The surface in question is a patch of β-strands and neighbouring loops on profilin from Salmonella enterica, and the binder covering it is a nanobody. All structures here are models, and every effect on binding is a computed estimate that no experiment has checked.

The target sequence: MQHVDIRSQIITGAWEIDSDMKFCELHGDVAEVFNDATKSFVGVKYSPVLYVGKQVVSGCNYMFVCKQILSTEHKDTHVVKMVVYKPVAGKAEILSVEQLL

The starting nanobody: QVQLQQSGGGLVQAGGSLRLSCAASGRTSTLLVMGWFRQAPGKEREFVGGIKLYTGDTTYADSVRGRFTISRDDAKATVYLQMNSLKPEDTAVYYCATSNYARSLDIQGEYAIWGQGTQVTVSS

In silico complex, binder last:
Amino acid sequence: MQHVDIRSQIITGAWEIDSDMKFCELHGDVAEVFNDATKSFVGVKYSPVLYVGKQVVSGCNYMFVCKQILSTEHKDTHVVKMVVYKPVAGKAEILSVEQLL
Amino acid sequence: QVQLQQSGGGLVQAGGSLRLSCAASGRTSTLLVMGWFRQAPGKEREFVGGIKLYTGDTTYADSVRGRFTISRDDAKATVYLQMNSLKPEDTAVYYCATSNYARSLDIQGEYAIWGQGTQVTVSS
Repeated sequence: MQHVDIRSQIITGAWEIDSDMKFCELHGDVAEVFNDATKSFVGVKYSPVLYVGKQVVSGCNYMFVCKQILSTEHKDTHVVKMVVYKPVAGKAEILSVEQLL
Repeated sequence: QVQLQQSGGGLVQAGGSLRLSCAASGRTSTLLVMGWFRQAPGKEREFVGGIKLYTGDTTYADSVRGRFTISRDDAKATVYLQMNSLKPEDTAVYYCATSNYARSLDIQGEYAIWGQGTQVTVSS
């Protein structure tokens, strides 16, 4: 599924790639953002594979590649691109999910 | 490859209640939001309410707040619109819609997949 993110069309900031990104490692504030946005969901679990980078907005957007593991009979598993929005104040939340595989 | 199937609707007297259903099928695992919109004859389609599927957070148009409630059944990938205290001005075709993008629940252009619509008629 391909899409234009309407929010990115409004935002003047560019994506800043994490030049030190490493597989399956999240650190500090980024780990907190991911966990805050993805914990306690029923029916699905997200496991981070890669933190890609961030985009400054009114707050910050964070891009991840992660596994999506469904609580189906066959534990269907997908690779997704996820964007998480962290407002200046408040809880981080998933802004978009796009299936890659 | 997501389809939305709506059900419910019909004719009801003012003050009555109806429950609409919107069932998603296909590749539903990336869906983040479901919205309800309505269109009365000769009017623009307008937002009724929406839900963020992972958090359960809901938002409603002022005209229905307190009377309509959105709920979900994660096991069935189904969202419901419970409509109470119905008024003749609630008469419209109701549409559900969904997206893998969660920023603005009330903007119809952000929804990629739409249900077929169901008529709700409220008689005085």

Numbering runs sequentially along each chain, not by an antibody scheme. Substituted residues are always the nanobody's, and the residues they touch are profilin's. Each variant is built on the best design so far, the incumbent, and compared with it.

What happens with asparagine in place of Tyr54 and glutamine in place of Glu110? Tyr54, in CDR2, lies against the target's Phe41, while Glu110, in CDR3, has no steady partner. Binding is predicted to stay about the same, and the starting design remains the incumbent. The variant's placement is uncertain, so contacts cannot explain why giving up an aromatic pairing costs so little.

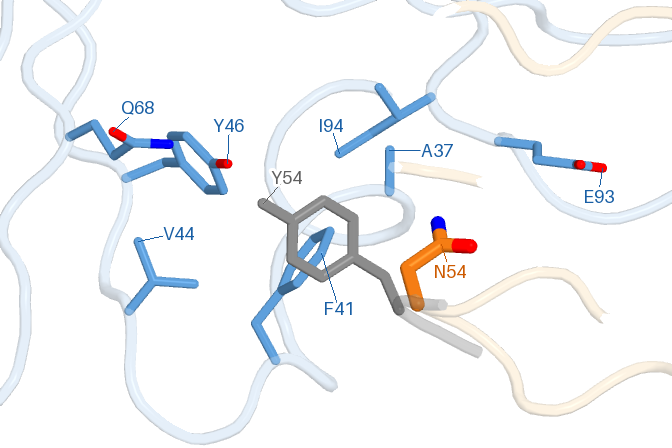
Asparagine in place of Tyr54 near Phe41 and Val44, with the old side chain gray, the new one orange and target residues blue. The close-ups each come from a single predicted structure, whose polar contacts are dashed; the text goes by what most predictions agree on, which may be fewer bonds.

How does CDR3 respond to aspartate in place of both Arg103 and Glu110? Arg103 rests on Leu95, and Glu110 makes no lasting contact. The pair is predicted to impair binding. No reliable pose emerges, but a short, charged aspartate plausibly covers a leucine less well than arginine's long stem.

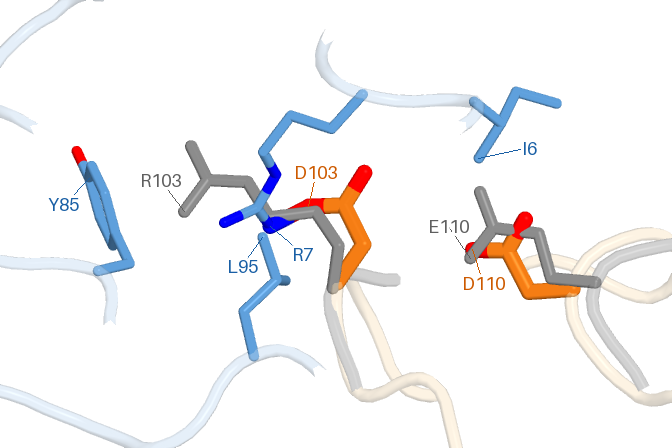
Aspartate in place of Arg103 and Glu110, with the target's Ile6, Arg7, Tyr85 and Leu95.

What about threonine in place of Ser29 and Arg103, with aspartate in place of Glu110? Ser29, in CDR1, hydrogen-bonds to Gln68 through backbone and side chain and touches Leu70. Arg103 meets Leu95, and Glu110 is unengaged. The prediction is impaired binding, with no settled pose. Threonine's extra methyl may crowd position 29, though the other substitutions could equally be responsible.

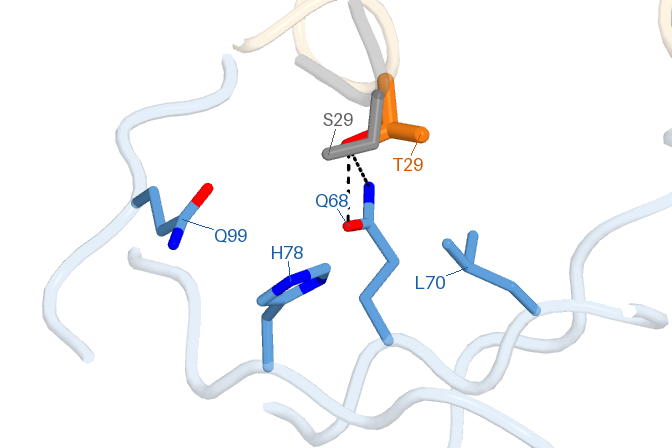
Threonine in place of Ser29, near Gln68 and Leu70.

What follows from glycine in place of Asn100 and glutamate in place of Gly109? Both are in CDR3, where Asn100 hydrogen-bonds to the backbone of Val97 through its own backbone and side chain, and Gly109 has no regular partner. This variant is expected to impair binding. Its position is unresolved, but glycine cannot supply the side-chain bond and may loosen the loop.

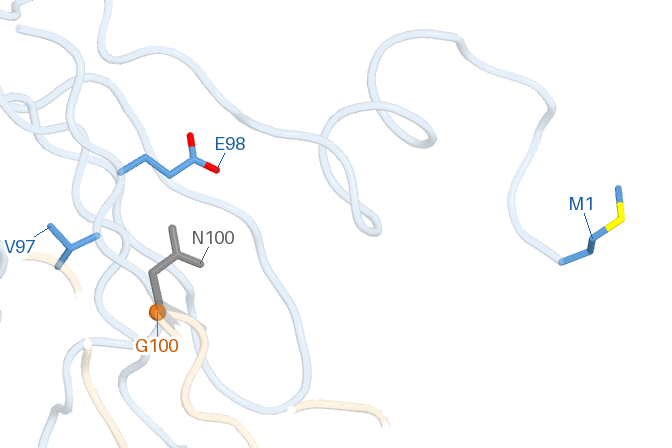
Glycine in place of Asn100, near Val97 and Glu98.

How does CDR1 fare with isoleucine in place of Thr30 and tryptophan in place of Leu32? Thr30 touches Val97 and Gln99, and Leu32 lies across Ile94, Ser96 and Val97. Together they are predicted to impair binding. The model gives no dependable arrangement. Although both newcomers are hydrophobic, they may be too bulky to sit against this strand.

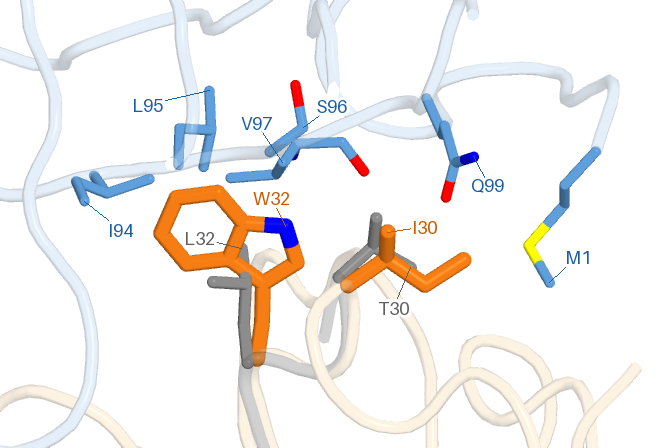
Isoleucine in place of Thr30 and tryptophan in place of Leu32, laid onto the earlier pose beside Ile94, Val97 and Gln99.

And asparagine in place of Thr30, arginine in place of Tyr101 and leucine in place of Arg103? Thr30 meets Val97 and Gln99, while both CDR3 residues lean on Leu95. Modelled binding is again impaired, and the pose is uncertain. Putting more polar groups beside valine and leucine may be the cost, but no substitution is isolated.

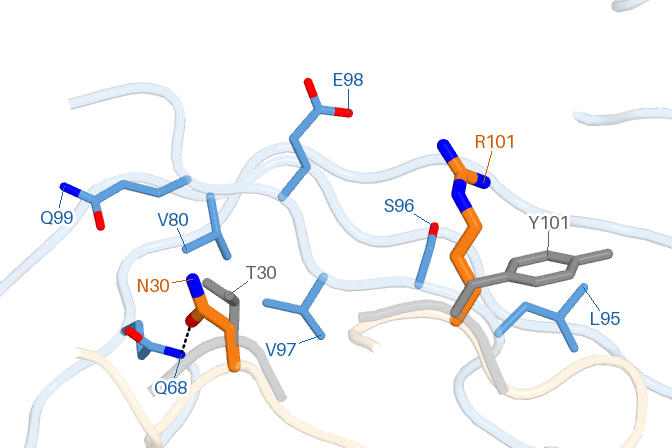
Asparagine in place of Thr30 and arginine in place of Tyr101, along Leu95, Val97 and Gln99.

What comes of lysine in place of Arg27, with glycine in place of Ser29 and Tyr101? The old residues touch Gln99, the Gln68 and Leu70 pair, and Leu95, respectively. The combination is predicted to improve binding, and all three substitutions pass into a new incumbent.

Lys27 keeps the Gln99 contact, Gly29 retains only the backbone bond to Gln68, and Gly101 has no steady partner. Leu32 loses its contacts with Ile94, Ser96 and Val97. Meanwhile the nanobody's framework joins in: Arg72 hydrogen-bonds to the backbone of the target's Val42, and Asp74 meets Gly43. Removing side chains may let the nanobody settle differently, though the credit belongs to the set.

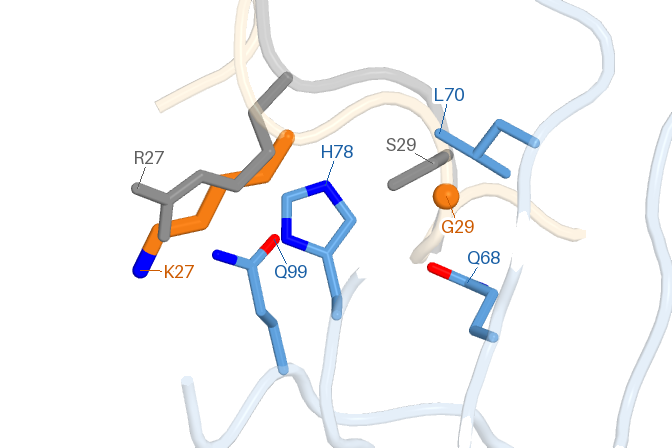
Lysine in place of Arg27 and glycine in place of Ser29, near Gln68, Leu70 and Gln99.

What of glutamine in place of Asn100 and glycine in place of Ala102? In this incumbent, Asn100 only grazes Leu95 and Ser96, and Ala102 has no stable contact. Predicted binding improves, so both are carried forward. Gln100 brushes the same residues and Gly102 remains unengaged, leaving the gain unexplained by contacts.

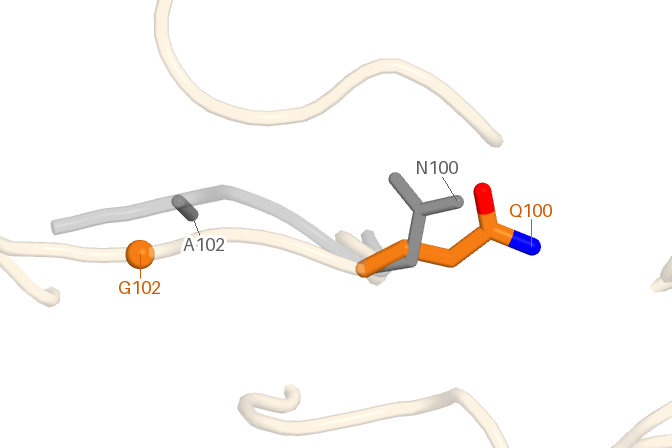
Glutamine in place of Asn100 and glycine in place of Ala102, with no target residue close enough to draw.

Now consider serine in place of Thr30, tyrosine in place of Leu32 and arginine in place of Tyr54: what results? Thr30 currently touches Val97 and Glu98, Leu32 sits on Leu95, and Tyr54 on Phe41. These are predicted to impair binding severely, and no trustworthy pose remains. Three nonpolar contacts are altered at once, and any of them could matter.

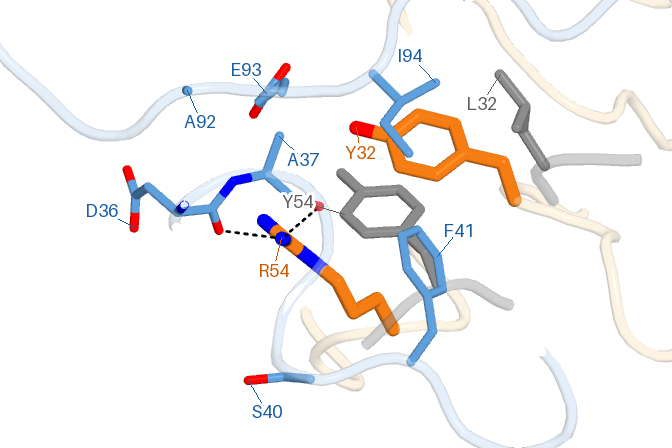
Tyrosine in place of Leu32 and arginine in place of Tyr54, near Phe41, Glu93 and Ile94.

What do threonine in place of Leu32 and asparagine in place of Arg103 do? Leu32 contacts Leu95, which Arg103 no longer steadily reaches. The models point to greatly impaired binding, without a clear placement. Smaller, more polar threonine may leave Leu95 poorly covered, although position 103 may also contribute.

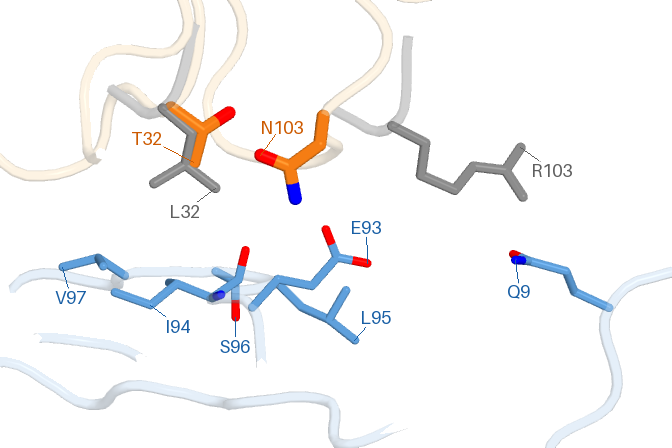
Threonine in place of Leu32 and asparagine in place of Arg103, laid onto the earlier pose near Ile94 and Leu95.

What if we try tyrosine in place of Gly29 and serine in place of Arg103? Gly29 holds the backbone bond to Gln68, and Arg103 has no fixed partner. Binding is predicted to be sharply impaired. The pose is undetermined, but a large ring may not fit where the backbone comes so close to the target.

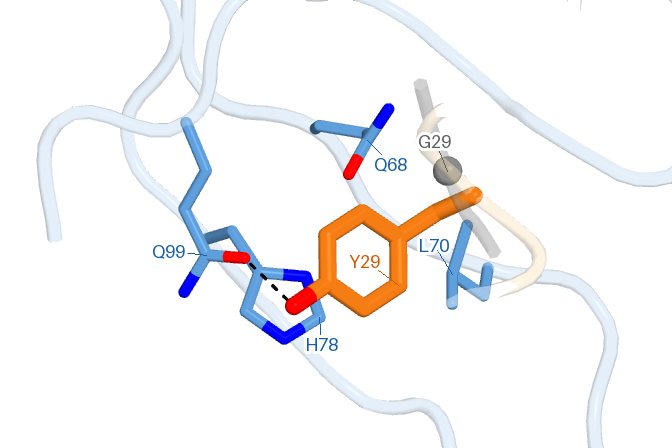
Tyrosine in place of Gly29, near Gln68, Leu70 and His78.

How about serine in place of Gly29 and asparagine in place of Thr30? These neighbours engage Gln68 and the Val97 and Glu98 stretch, respectively. A large impairment of binding is predicted, with no secure pose. Serine bonded to Gln68 in the starting design, so either the loop now sits differently or asparagine suits Val97 poorly.

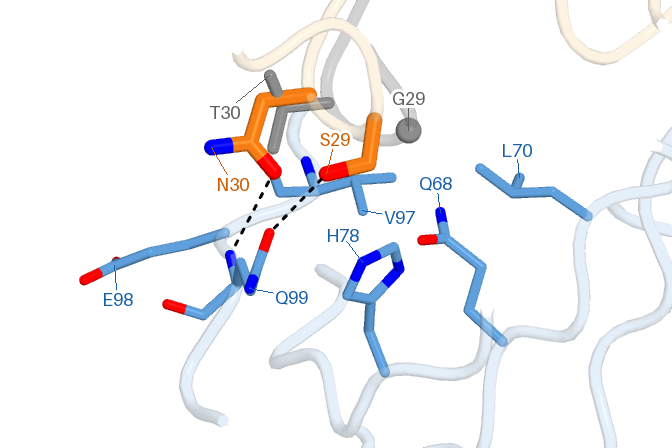
Serine in place of Gly29 and asparagine in place of Thr30, near Gln68, Val97 and Glu98.

What happens with serine in place of Gly29 and Gln100, plus tyrosine in place of Arg103? Gly29 bonds to Gln68, Gln100 skims Leu95 and Ser96, and Arg103 lacks a steady contact. This too is predicted to impair binding greatly, and the model cannot place it firmly. Serine at 29 is shared with the previous variant, which casts suspicion on it without isolating it.

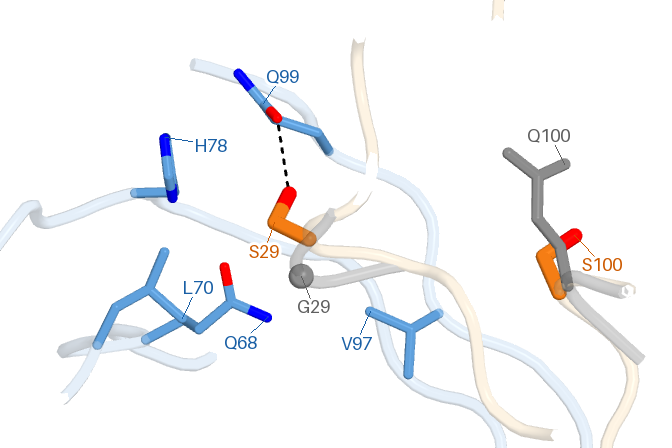
Serine in place of Gly29 and Gln100, near Gln68, Leu70 and Val97.

What about proline in place of Gly29 and histidine in place of Gly101? The first glycine bonds to Gln68, and the second just brushes Leu95. Computed binding is heavily impaired, and the arrangement is unclear. Proline restricts the backbone and has no amide hydrogen to donate, so it could disrupt the bond to Gln68, while histidine may crowd CDR3.

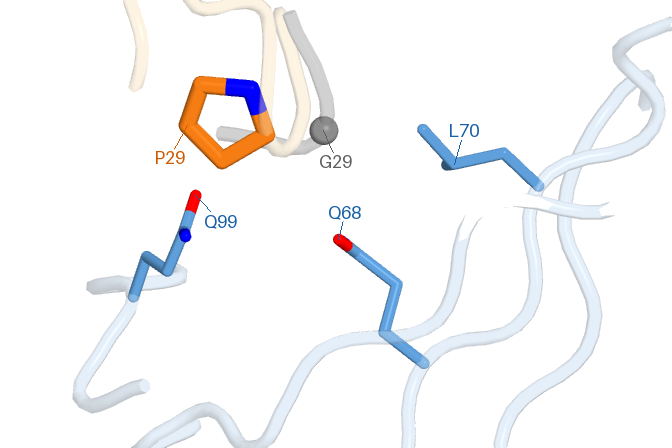
Proline in place of Gly29, near Gln68, Leu70 and Gln99.

How do glutamine in place of Thr55 and histidine in place of Arg103 fare? Neither old residue, one in CDR2 and one in CDR3, touches the target consistently. The pair is predicted to improve binding greatly and becomes the incumbent.

Gln55 now lies against Phe41, His103 rests on Leu95, and Tyr54 gains a contact with Gly43. Glutamine probably offers reach that threonine lacks, and histidine's compact ring may cover leucine more steadily than a flexible arginine. Their separate shares are unknown.

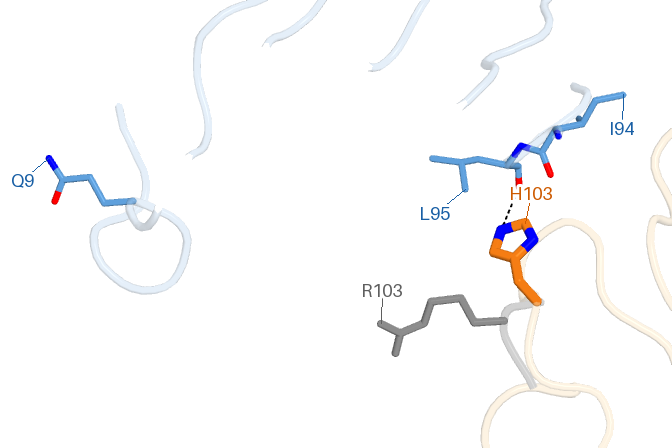
Histidine in place of Arg103, near Gln9, Ile94 and Leu95.

What follows from leucine in place of Thr30 and asparagine in place of Tyr54? Thr30 touches Val97. Tyr54 now spans Phe41, Gly43 and Val44 and shares a backbone hydrogen bond with Val42. The expected effect is severely impaired binding, with no convincing pose. Asparagine at 54 appeared in a roughly neutral variant earlier, so either the ring matters more now that it covers more, or leucine fits badly at 30.

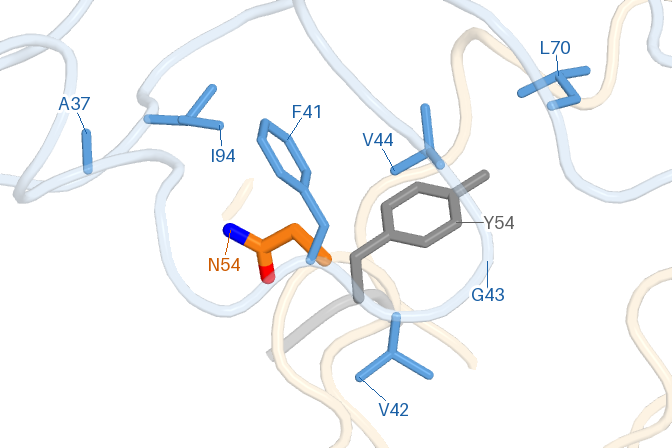
Asparagine in place of Tyr54, near Phe41, Val42, Gly43 and Val44.

And arginine in place of Lys27, with aspartate in place of Gln55? Lys27 lies along Gln99, and Gln55 along Phe41. These substitutions are predicted to impair binding drastically, leaving the placement in doubt. Arginine made the same contact in the starting design, so the likelier cause is a short, charged aspartate beside a phenyl ring.

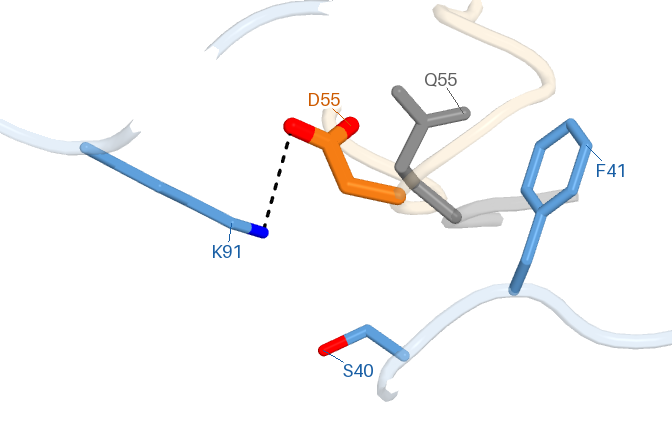
Aspartate in place of Gln55, near Ser40, Phe41 and Lys91.

What comes of glutamine in place of Gly29 and isoleucine in place of Leu32? Gly29 bonds to Gln68, and Leu32 covers Ile94 and Leu95. Predicted binding is greatly impaired, and no firm pose is found. Glutamine may crowd the approach to Gln68, or isoleucine's branch near the backbone may spoil the fit despite its similar chemistry.

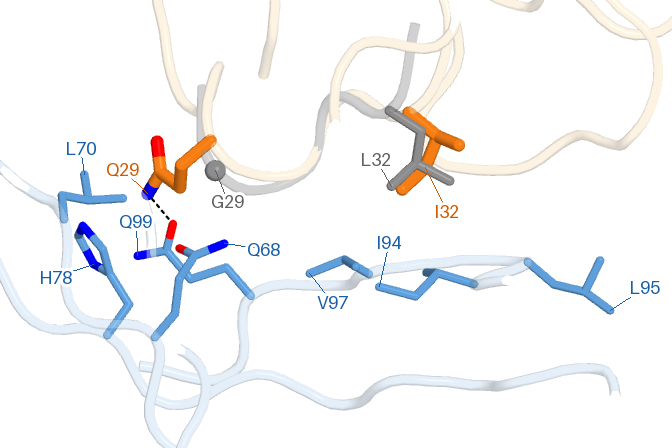
Glutamine in place of Gly29 and isoleucine in place of Leu32, near Gln68, Ile94 and Leu95.

The best design overall is therefore the incumbent that gained Gln55 and His103, and it also carries Lys27, Gly29, Gln100, Gly101 and Gly102. Its interface is modelled with confidence, and it is predicted to bind far better than the start.

Its sequence: QVQLQQSGGGLVQAGGSLRLSCAASGKTGTLLVMGWFRQAPGKEREFVGGIKLYQGDTTYADSVRGRFTISRDDAKATVYLQMNSLKPEDTAVYYCATSQGGHSLDIQGEYAIWGQGTQVTVSS

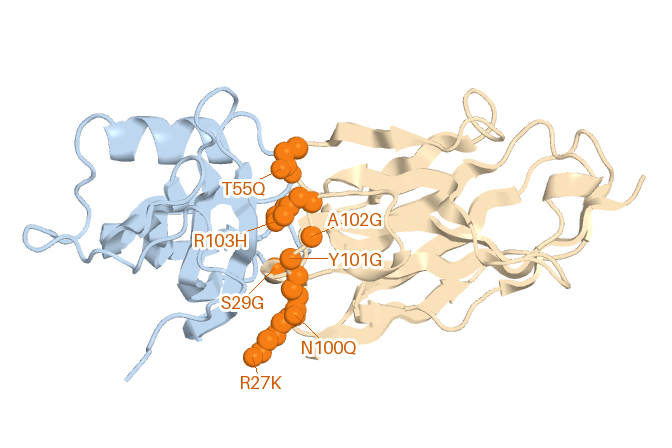
The final complex, with the target pale blue, the binder pale orange and side chains that differ from the start as orange spheres.

So what does this profilin want from a binder? Along its Glu93 to Gln99 strand, the predictions favor moderately sized side chains with nonpolar surface: the nanobody's Leu32 on Ile94 and Leu95, His103 on Leu95, and Thr30 on Val97. Lysines flank these, with Lys52 forming a salt bridge to Glu93 and Lys27 lying along Gln99. Around the target's Phe41, they favor an aromatic ring at binder position 54 and a long, neutral side chain at 55. The framework adds Arg72 bonding to Val42, Asp74 against Gly43, and Ala75 in a backbone bond with Glu73.

The predictions also favor glycine at 29, whose backbone meets Gln68, and a CDR3 with glycines at 101 and 102. They disfavor added bulk at 29 and 30, reshaping Leu32, and aspartate at 55 or 103. Since every variant combines substitutions, each of these preferences is an inference.